The surface covered by this nanobody lay mostly on loops of its target, an SMI1/KNR4 family protein from Campylobacterales, with neighbouring strands and a helix completing a patch of aromatic, polar and charged residues. All structures and binding outcomes here came from computation, and none was measured.

Target sequence: MRFMFVEHCEIKDILDLKLKQEVIDFLIKNNAGTPKNRELHINGRIYVFNNVLNFNPNSKYENVRDYIKNLKDILDNEIPFGRDGFGNIYLVDLDSCLVRFYEHESGNKIELLPFNSFVKLFRMDDDI

Starting nanobody: EVQLVESGGGVVQPGGSLRLSCAASGFTIDHYTLYWYRQAAGIERELIASIDHRGFANTVDSVKGRFTISRDNSENTMYLQMNSLRAEDTGLYYCASHDGRIYIVFGSGNTYWGQGTLVTVSS

Folding the sequences together gives this model.
């Protein structure tokens, strides 16, 4: 599995976010990157995953720490890690590693998949 | 002074095409996410397309495959190519931009709006 436009990110720079190791491994590998196929099919609905947010603490654009600050009233033991093209946010629960989709217009959070299952959806477009 | 100015609207028959332009002045679009919205009579303004600073475009399902958003940073302009137009596409089309540090359609920071360009699809 290969994301496009990945930006380098070091583990030392995200340890304060208290993410579990499997989440860290994905984020470091794919920081700020965009999957080749952005459309995910989950429970009969199509979700768009546009890109991983930028976990570098000094990033000028799409900095995850700016997202955490702006979403503080919405986040509940969660870290934002990705977005679609319409203002909706993918969250990961710090304890359970469940992935949720936050719809900004409705204010709803939709539970999607455990993180390890969620990231396997990108493997369908291996290296072609 | 910051401005976004739409152009290219008009009257077209069903099945026809139009190309909308959104010219920015007073700022450069290079690091901004840009949006097209439309508003039909009696309906709230709806987001129909976005394009981020890296050029990744997204369109809502109702126009997917028919509308293409694009940007030309050297001309400081965004475009919406509308093909296979239908009567339900009639409305005012607005461009908007939001500070690209956060990709939240209604998040913090300045949002700049155009005045709108009218598209009428009728026989």
């Amino acid at each position: 599995m290969r994301f496009m436009f990945v930006e380098h990110c070091e583990i030392k720079d995200i340890l304060d976010l208290k993410l579990k190791q499997e989440v860290i491994d994905f984020l470091i590998k794919n920081n700020a990157g965009t999957p080749k196929n952005r459309e995910l099919h989950i429970n009969g609905r199509i979700y768009v995953f546009n890109n991983v947010l930028n976990f570098n603490p000094n990033s000028k654009y799409e900095n995850v720490r700016d997202y955490i600050k702006n979403l503080k009233d919405i986040l509940d033991n969660e870290i934002p890690f990705g977005r679609d093209g319409f203002g909706n946010i993918y969250l990961v629960d710090l304890d359970s590693c469940l992935v949720r989709f936050y719809e900004h217009e409705s204010g709803n959070k939709i539970e999607l998949l455990p993180f390890n299952s969620f990231v396997k959806l990108f493997r369908m477009d291996d290296d072609i | 002074e910051v401005q976004l100015v739409e152009s290219g609207g008009g009257v077209v028959q069903p099945g026809g095409s139009l190309r909308l332009s959104c010219a920015a002045s007073g700022f450069t679009i290079d690091h901004y996410t840009l949006y097209w919205y439309r508003q039909a009579a009696g309906i709230e303004r709806e987001l129909i397309a976005s394009i981020d600073h890296r050029g990744f475009a997204n369109t809502v399902d109702s126009v997917k495959g028919r509308f293409t958003i694009s940007r030309d940073n050297s001309e400081n302009t965004m475009y919406l190519q509308m093909n296979s137009l239908r009567a339900e596409d009639t409305g005012l089309y607005y461009c908007a931009s939001h500070d690209g540090r956060i990709y939240i359609v209604f998040g913090s920071g300045n949002t700049y709006w155009g005045q709108g360009t009218l598209v009428t699809v009728s026989s």

Numbering runs sequentially along each chain, not by an antibody scheme. At the start, CDR1 met target Y61, CDR2 stretched from target F5 and T34 to R83 and F86, and CDR3 reached the helix around target Y67. The framework also contacted target F86 and E39. Each mutant was made from, and compared with, the best design so far, called the template.

## G100→I

G100→I in CDR3 left predicted binding about the same. Glycine had only brushed target Y61 and E62, whereas isoleucine rested against Y61, and binder Y103 gained packing with target Y67. The added contact brought no clear benefit, so glycine stayed.

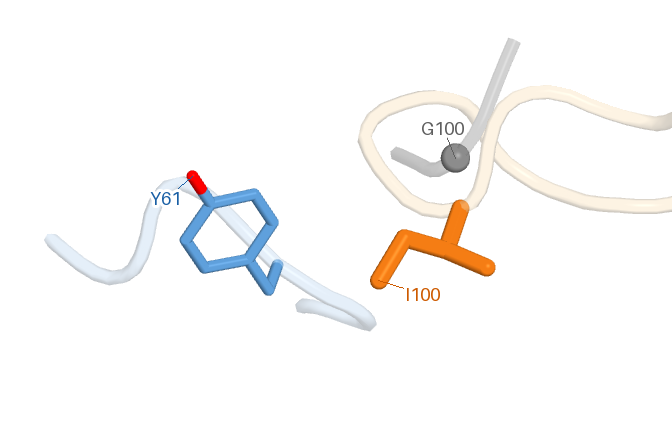
G100→I beside target Y61, with the old side chain gray, the new one orange and target residues blue. In every panel, a dashed line is a polar contact in that particular model; the description keeps to bonds found in a majority of the models.

## Y103→R

Y103→R in CDR3 was predicted to weaken binding greatly. Tyrosine had lain against target R83 and G85, hydrogen bonding to the G85 backbone and, through its own backbone, to target Y67. The mutant could not be placed reliably, perhaps because it put a positive charge near R83 where a ring had been.

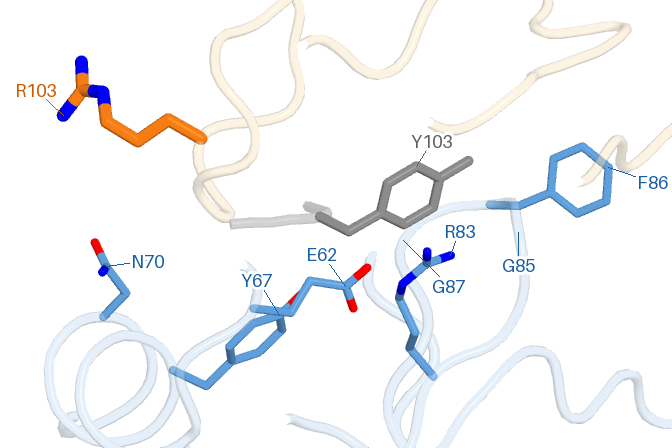
Y103→R laid onto the earlier pose, near target Y67, R83 and G85.

## F56→E

Predicted affinity fell sharply with F56→E in CDR2. Phenylalanine had sat against target F5 and T34, and no dependable binding arrangement emerged with glutamate. A carboxylate is costly to take out of water and probably suited this largely nonpolar contact poorly.

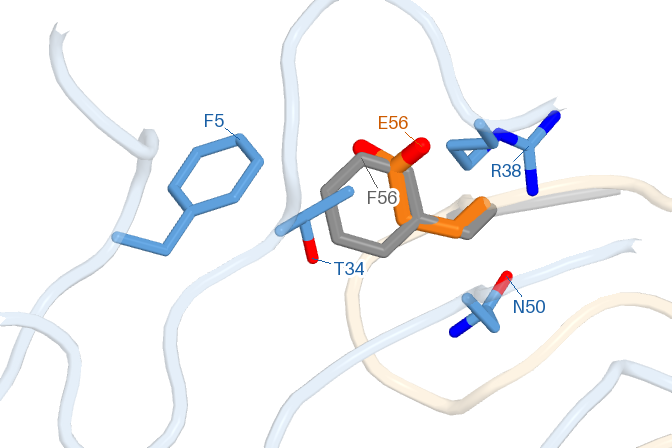
F56→E with target F5, T34, R38 and N50.

## F56→Y

The F56→Y mutant was predicted to bind worse. It retained the ring that had met target F5 and T34, yet its placement was uncertain. The added hydroxyl may have been too polar or too bulky for the site.

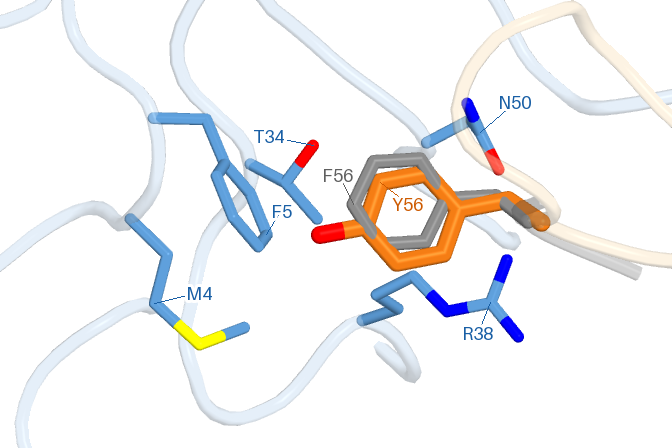
F56→Y among target M4, F5, T34, R38 and N50.

## S50→R

S50→R in CDR2 made predicted binding much weaker. Serine had hydrogen bonded to the backbone of target G85, and the mutant gave no trustworthy complex. A position so close to the target's main chain probably lacked room for arginine.

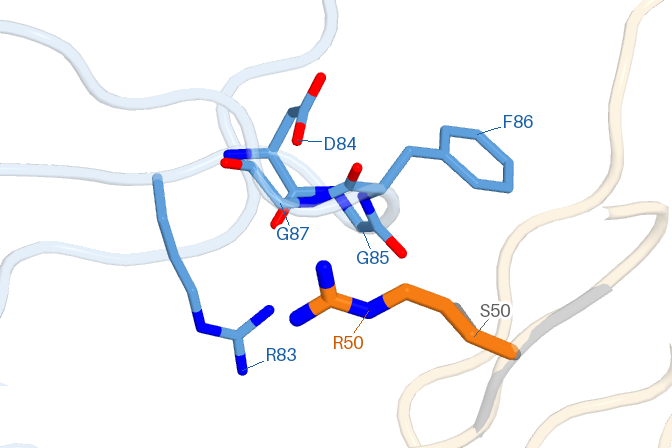
S50→R laid onto the earlier pose, beside target R83 through G87.

## V105→I

V105→I in CDR3 had little effect on predicted affinity. Valine had grazed target F86, G87 and H104, and isoleucine made no lasting contact, so the extra carbon apparently went unused. The template kept valine.

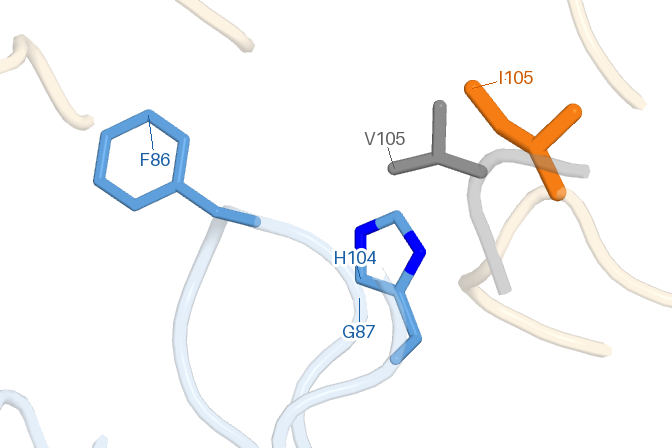
V105→I near target F86, G87 and H104.

## N58→I

N58→I in CDR2 was predicted to weaken binding. Asparagine had hydrogen bonded to target R38 and N50 while lying against G85 and F86. Isoleucine's side chain cannot form such bonds, which may explain why the mutant had no convincing pose.

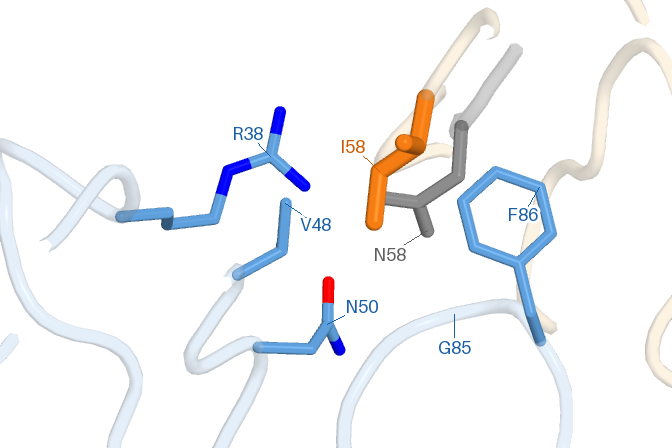
N58→I with target R38, V48, N50, G85 and F86.

## I102→P

Predicted binding was essentially unchanged by I102→P in CDR3. Isoleucine had leaned on target D66 and Y67, while proline only skimmed K60 and Y61, and binder D52 lost its salt bridge to target R83. The contacts did not explain why these losses cost so little. The starting design remained the template.

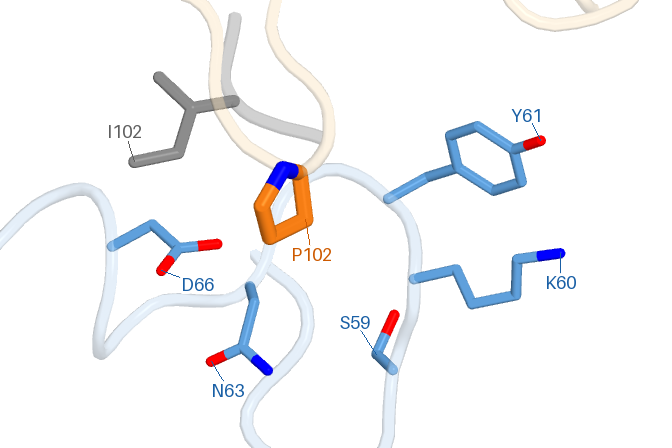
I102→P near target K60, Y61 and D66, with the old binder laid onto the new pose.

## F56→I and Y103→F

Together, F56→I and Y103→F were predicted to strengthen binding, and this mutant became the template. Binder I56 preserved the contacts with target F5 and T34 and added R38. Binder F103 gave up tyrosine's hydrogen bonds and packing, only lightly touching target F86 and G87. A branched hydrophobe may have fitted position 56 well, but neither change was tested alone, so the credit belonged to the pair.

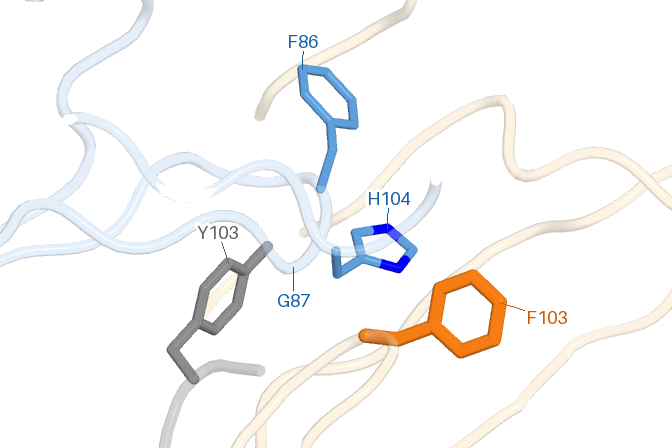
Y103→F near target F86, G87 and H104, with the old binder laid onto the new pose.

## I56→G and V105→P

Predicted affinity fell when I56→G was combined with V105→P. Glycine lost isoleucine's packing against target F5, T34 and R38, leaving faint contact with R38 and N50. Proline settled against target G87 and H104, where valine had lacked a steady partner. Binder R54 also gained a hydrogen bond to the target F5 backbone, and binder I102 met target D66. The loss at position 56 plausibly outweighed these gains, although proline may have carried its own cost.

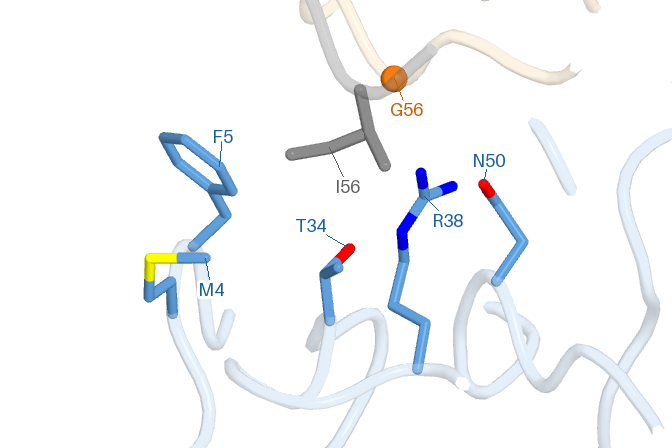
I56→G with target M4, F5, T34, R38 and N50.

## N58→G and I102→L

The mutant carrying N58→G and I102→L was predicted to bind worse. Glycine surrendered the hydrogen bonds to target R38 and N50 and scarcely reached F86, while neither side chain at binder position 102 held a contact. The pose shifted, bringing binder F103 against target Y67 and N70 but binder D52 near the like-charged target E62. Losing asparagine's bonds was a likely cause, consistent with N58→I, though the two changes were not separated.

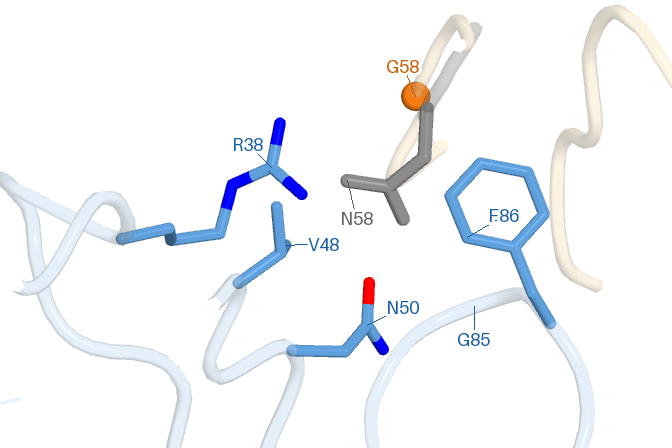
N58→G with target R38, V48, N50, G85 and F86.

## Y32→W and R101→Q

Y32→W in CDR1 with R101→Q in CDR3 left predicted affinity about level. Neither aromatic residue at position 32 engaged the target steadily. Glutamine lay against target Y61, whereas arginine had no stable contact in this template. Binder I102 and F106 gained packing with target D66 and L71 respectively, and binder N58 lost it with target G85. Neither change was kept.

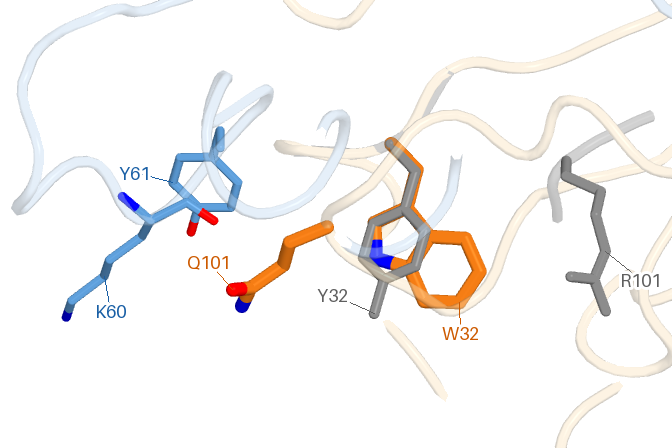
R101→Q and Y32→W with target K60 and Y61, the old binder laid onto the new pose.

## T33→D

Predicted affinity rose greatly with T33→D in CDR1, which was carried forward. Threonine had made no consistent contact, but aspartate formed a salt bridge with target R83. The pose shifted: binder S50 met target F86, binder H53 and R54 hydrogen bonded to target E62 and T34 respectively, and binder N58 left target G85. The new charge pair and accompanying contacts apparently outweighed any repulsion between aspartate and nearby target E62.

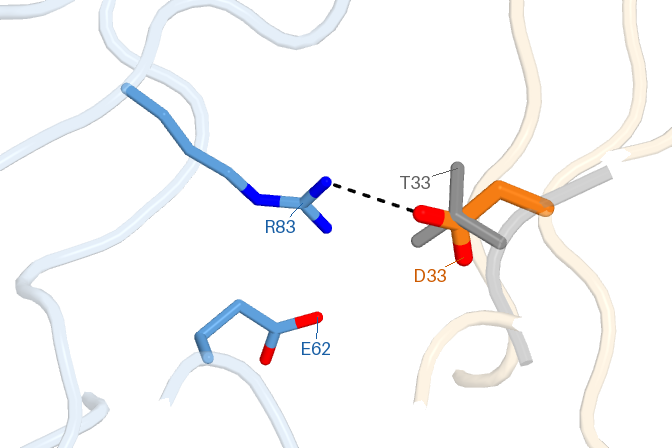
T33→D with target E62 and R83.

## H53→V

H53→V in CDR2 gave weaker predicted binding. Valine still touched target Y61 but could not reproduce histidine's hydrogen bond to target E62. Binder R54 also lost its bond to target T34, and binder R101 its contact with target K60. Packing alone seemed insufficient here.

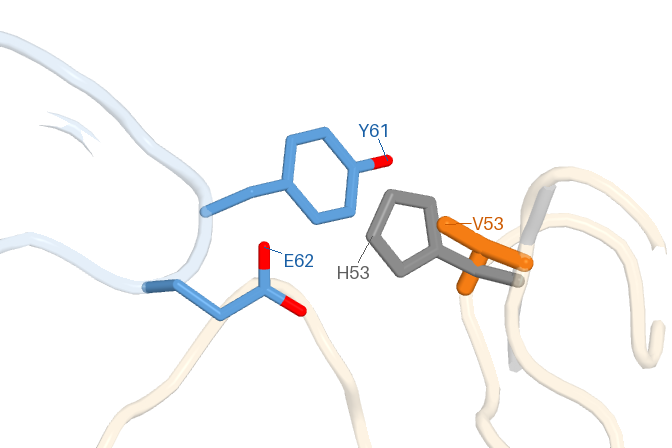
H53→V beside target Y61 and E62.

## G100→A

G100→A was predicted to strengthen binding and joined the template. Glycine had been in marginal contact with target K60, Y61 and E62, and alanine now nestled against Y61. Its methyl group probably filled a small gap, and may also have made the loop less flexible.

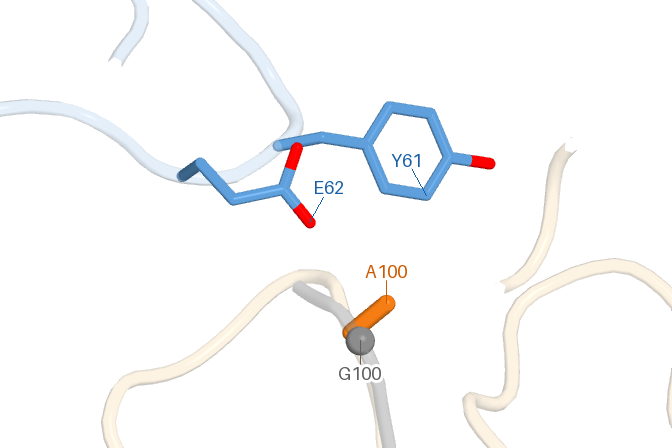
G100→A beside target Y61 and E62.

## A100→V

With A100→V, predicted binding was weaker. Both residues contacted target Y61, so the contacts alone offered no explanation. Branching next to the backbone may have cancelled the benefit of packing, which would also fit isoleucine's failure to improve on glycine in the starting design.

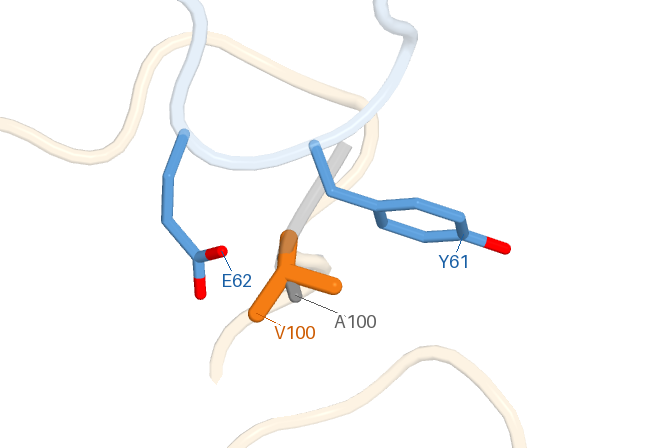
A100→V beside target Y61 and E62.

## H53→M

The H53→M mutant was predicted to bind worse. Like valine, methionine maintained contact with target Y61 but lost the hydrogen bond to E62. Binder R54 formed a salt bridge with target E62 while abandoning its hydrogen bonds to target A32 and T34 and its packing against N51. Histidine may therefore have both satisfied E62 and helped position its neighbour.

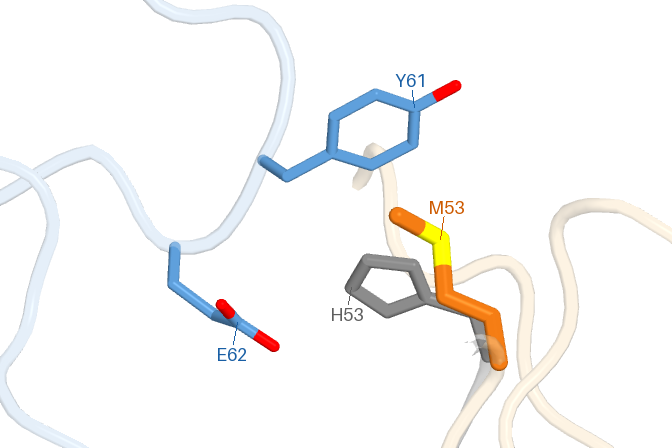
H53→M beside target Y61 and E62.

## The best design and what the predictions favored

The best design carried T33→D, F56→I, G100→A and Y103→F. Its interface was modelled with confidence, and it was predicted to bind far better than the start.

Final sequence: EVQLVESGGGVVQPGGSLRLSCAASGFTIDHYDLYWYRQAAGIERELIASIDHRGIANTVDSVKGRFTISRDNSENTMYLQMNSLRAEDTGLYYCASHDARIFIVFGSGNTYWGQGTLVTVSS

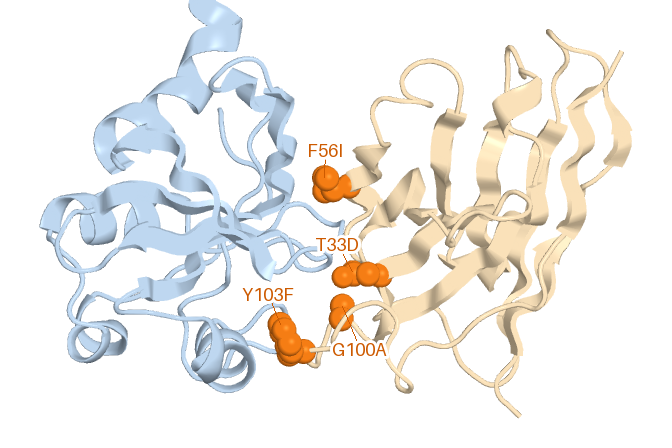
The whole final complex, with the target pale blue, the binder pale orange and side chains that differ from the start as orange spheres.

The predictions most clearly favored aspartate at binder position 33, joining binder D52 in pairing with target R83. Around target Y61 and E62, they favored a small alanine at 100 and a histidine at 53 that could both pack and hydrogen bond. CDR2 also did best with a small serine at 50 beside target G85, asparagine at 58 for target R38 and N50, and a nonpolar side chain at 56 against target F5 and T34. Isoleucine there was favored jointly with phenylalanine at 103, whose ring ended up against target Y67, N70 and L71.

The predictions argued against arginine at binder positions 50 or 103, glutamate or tyrosine at 56, valine at 100, and trading the hydrogen bonds at 53 or 58 for purely hydrophobic side chains. The changes tried at 32, 101, 102 and 105 brought no predicted gain, even when they added contacts.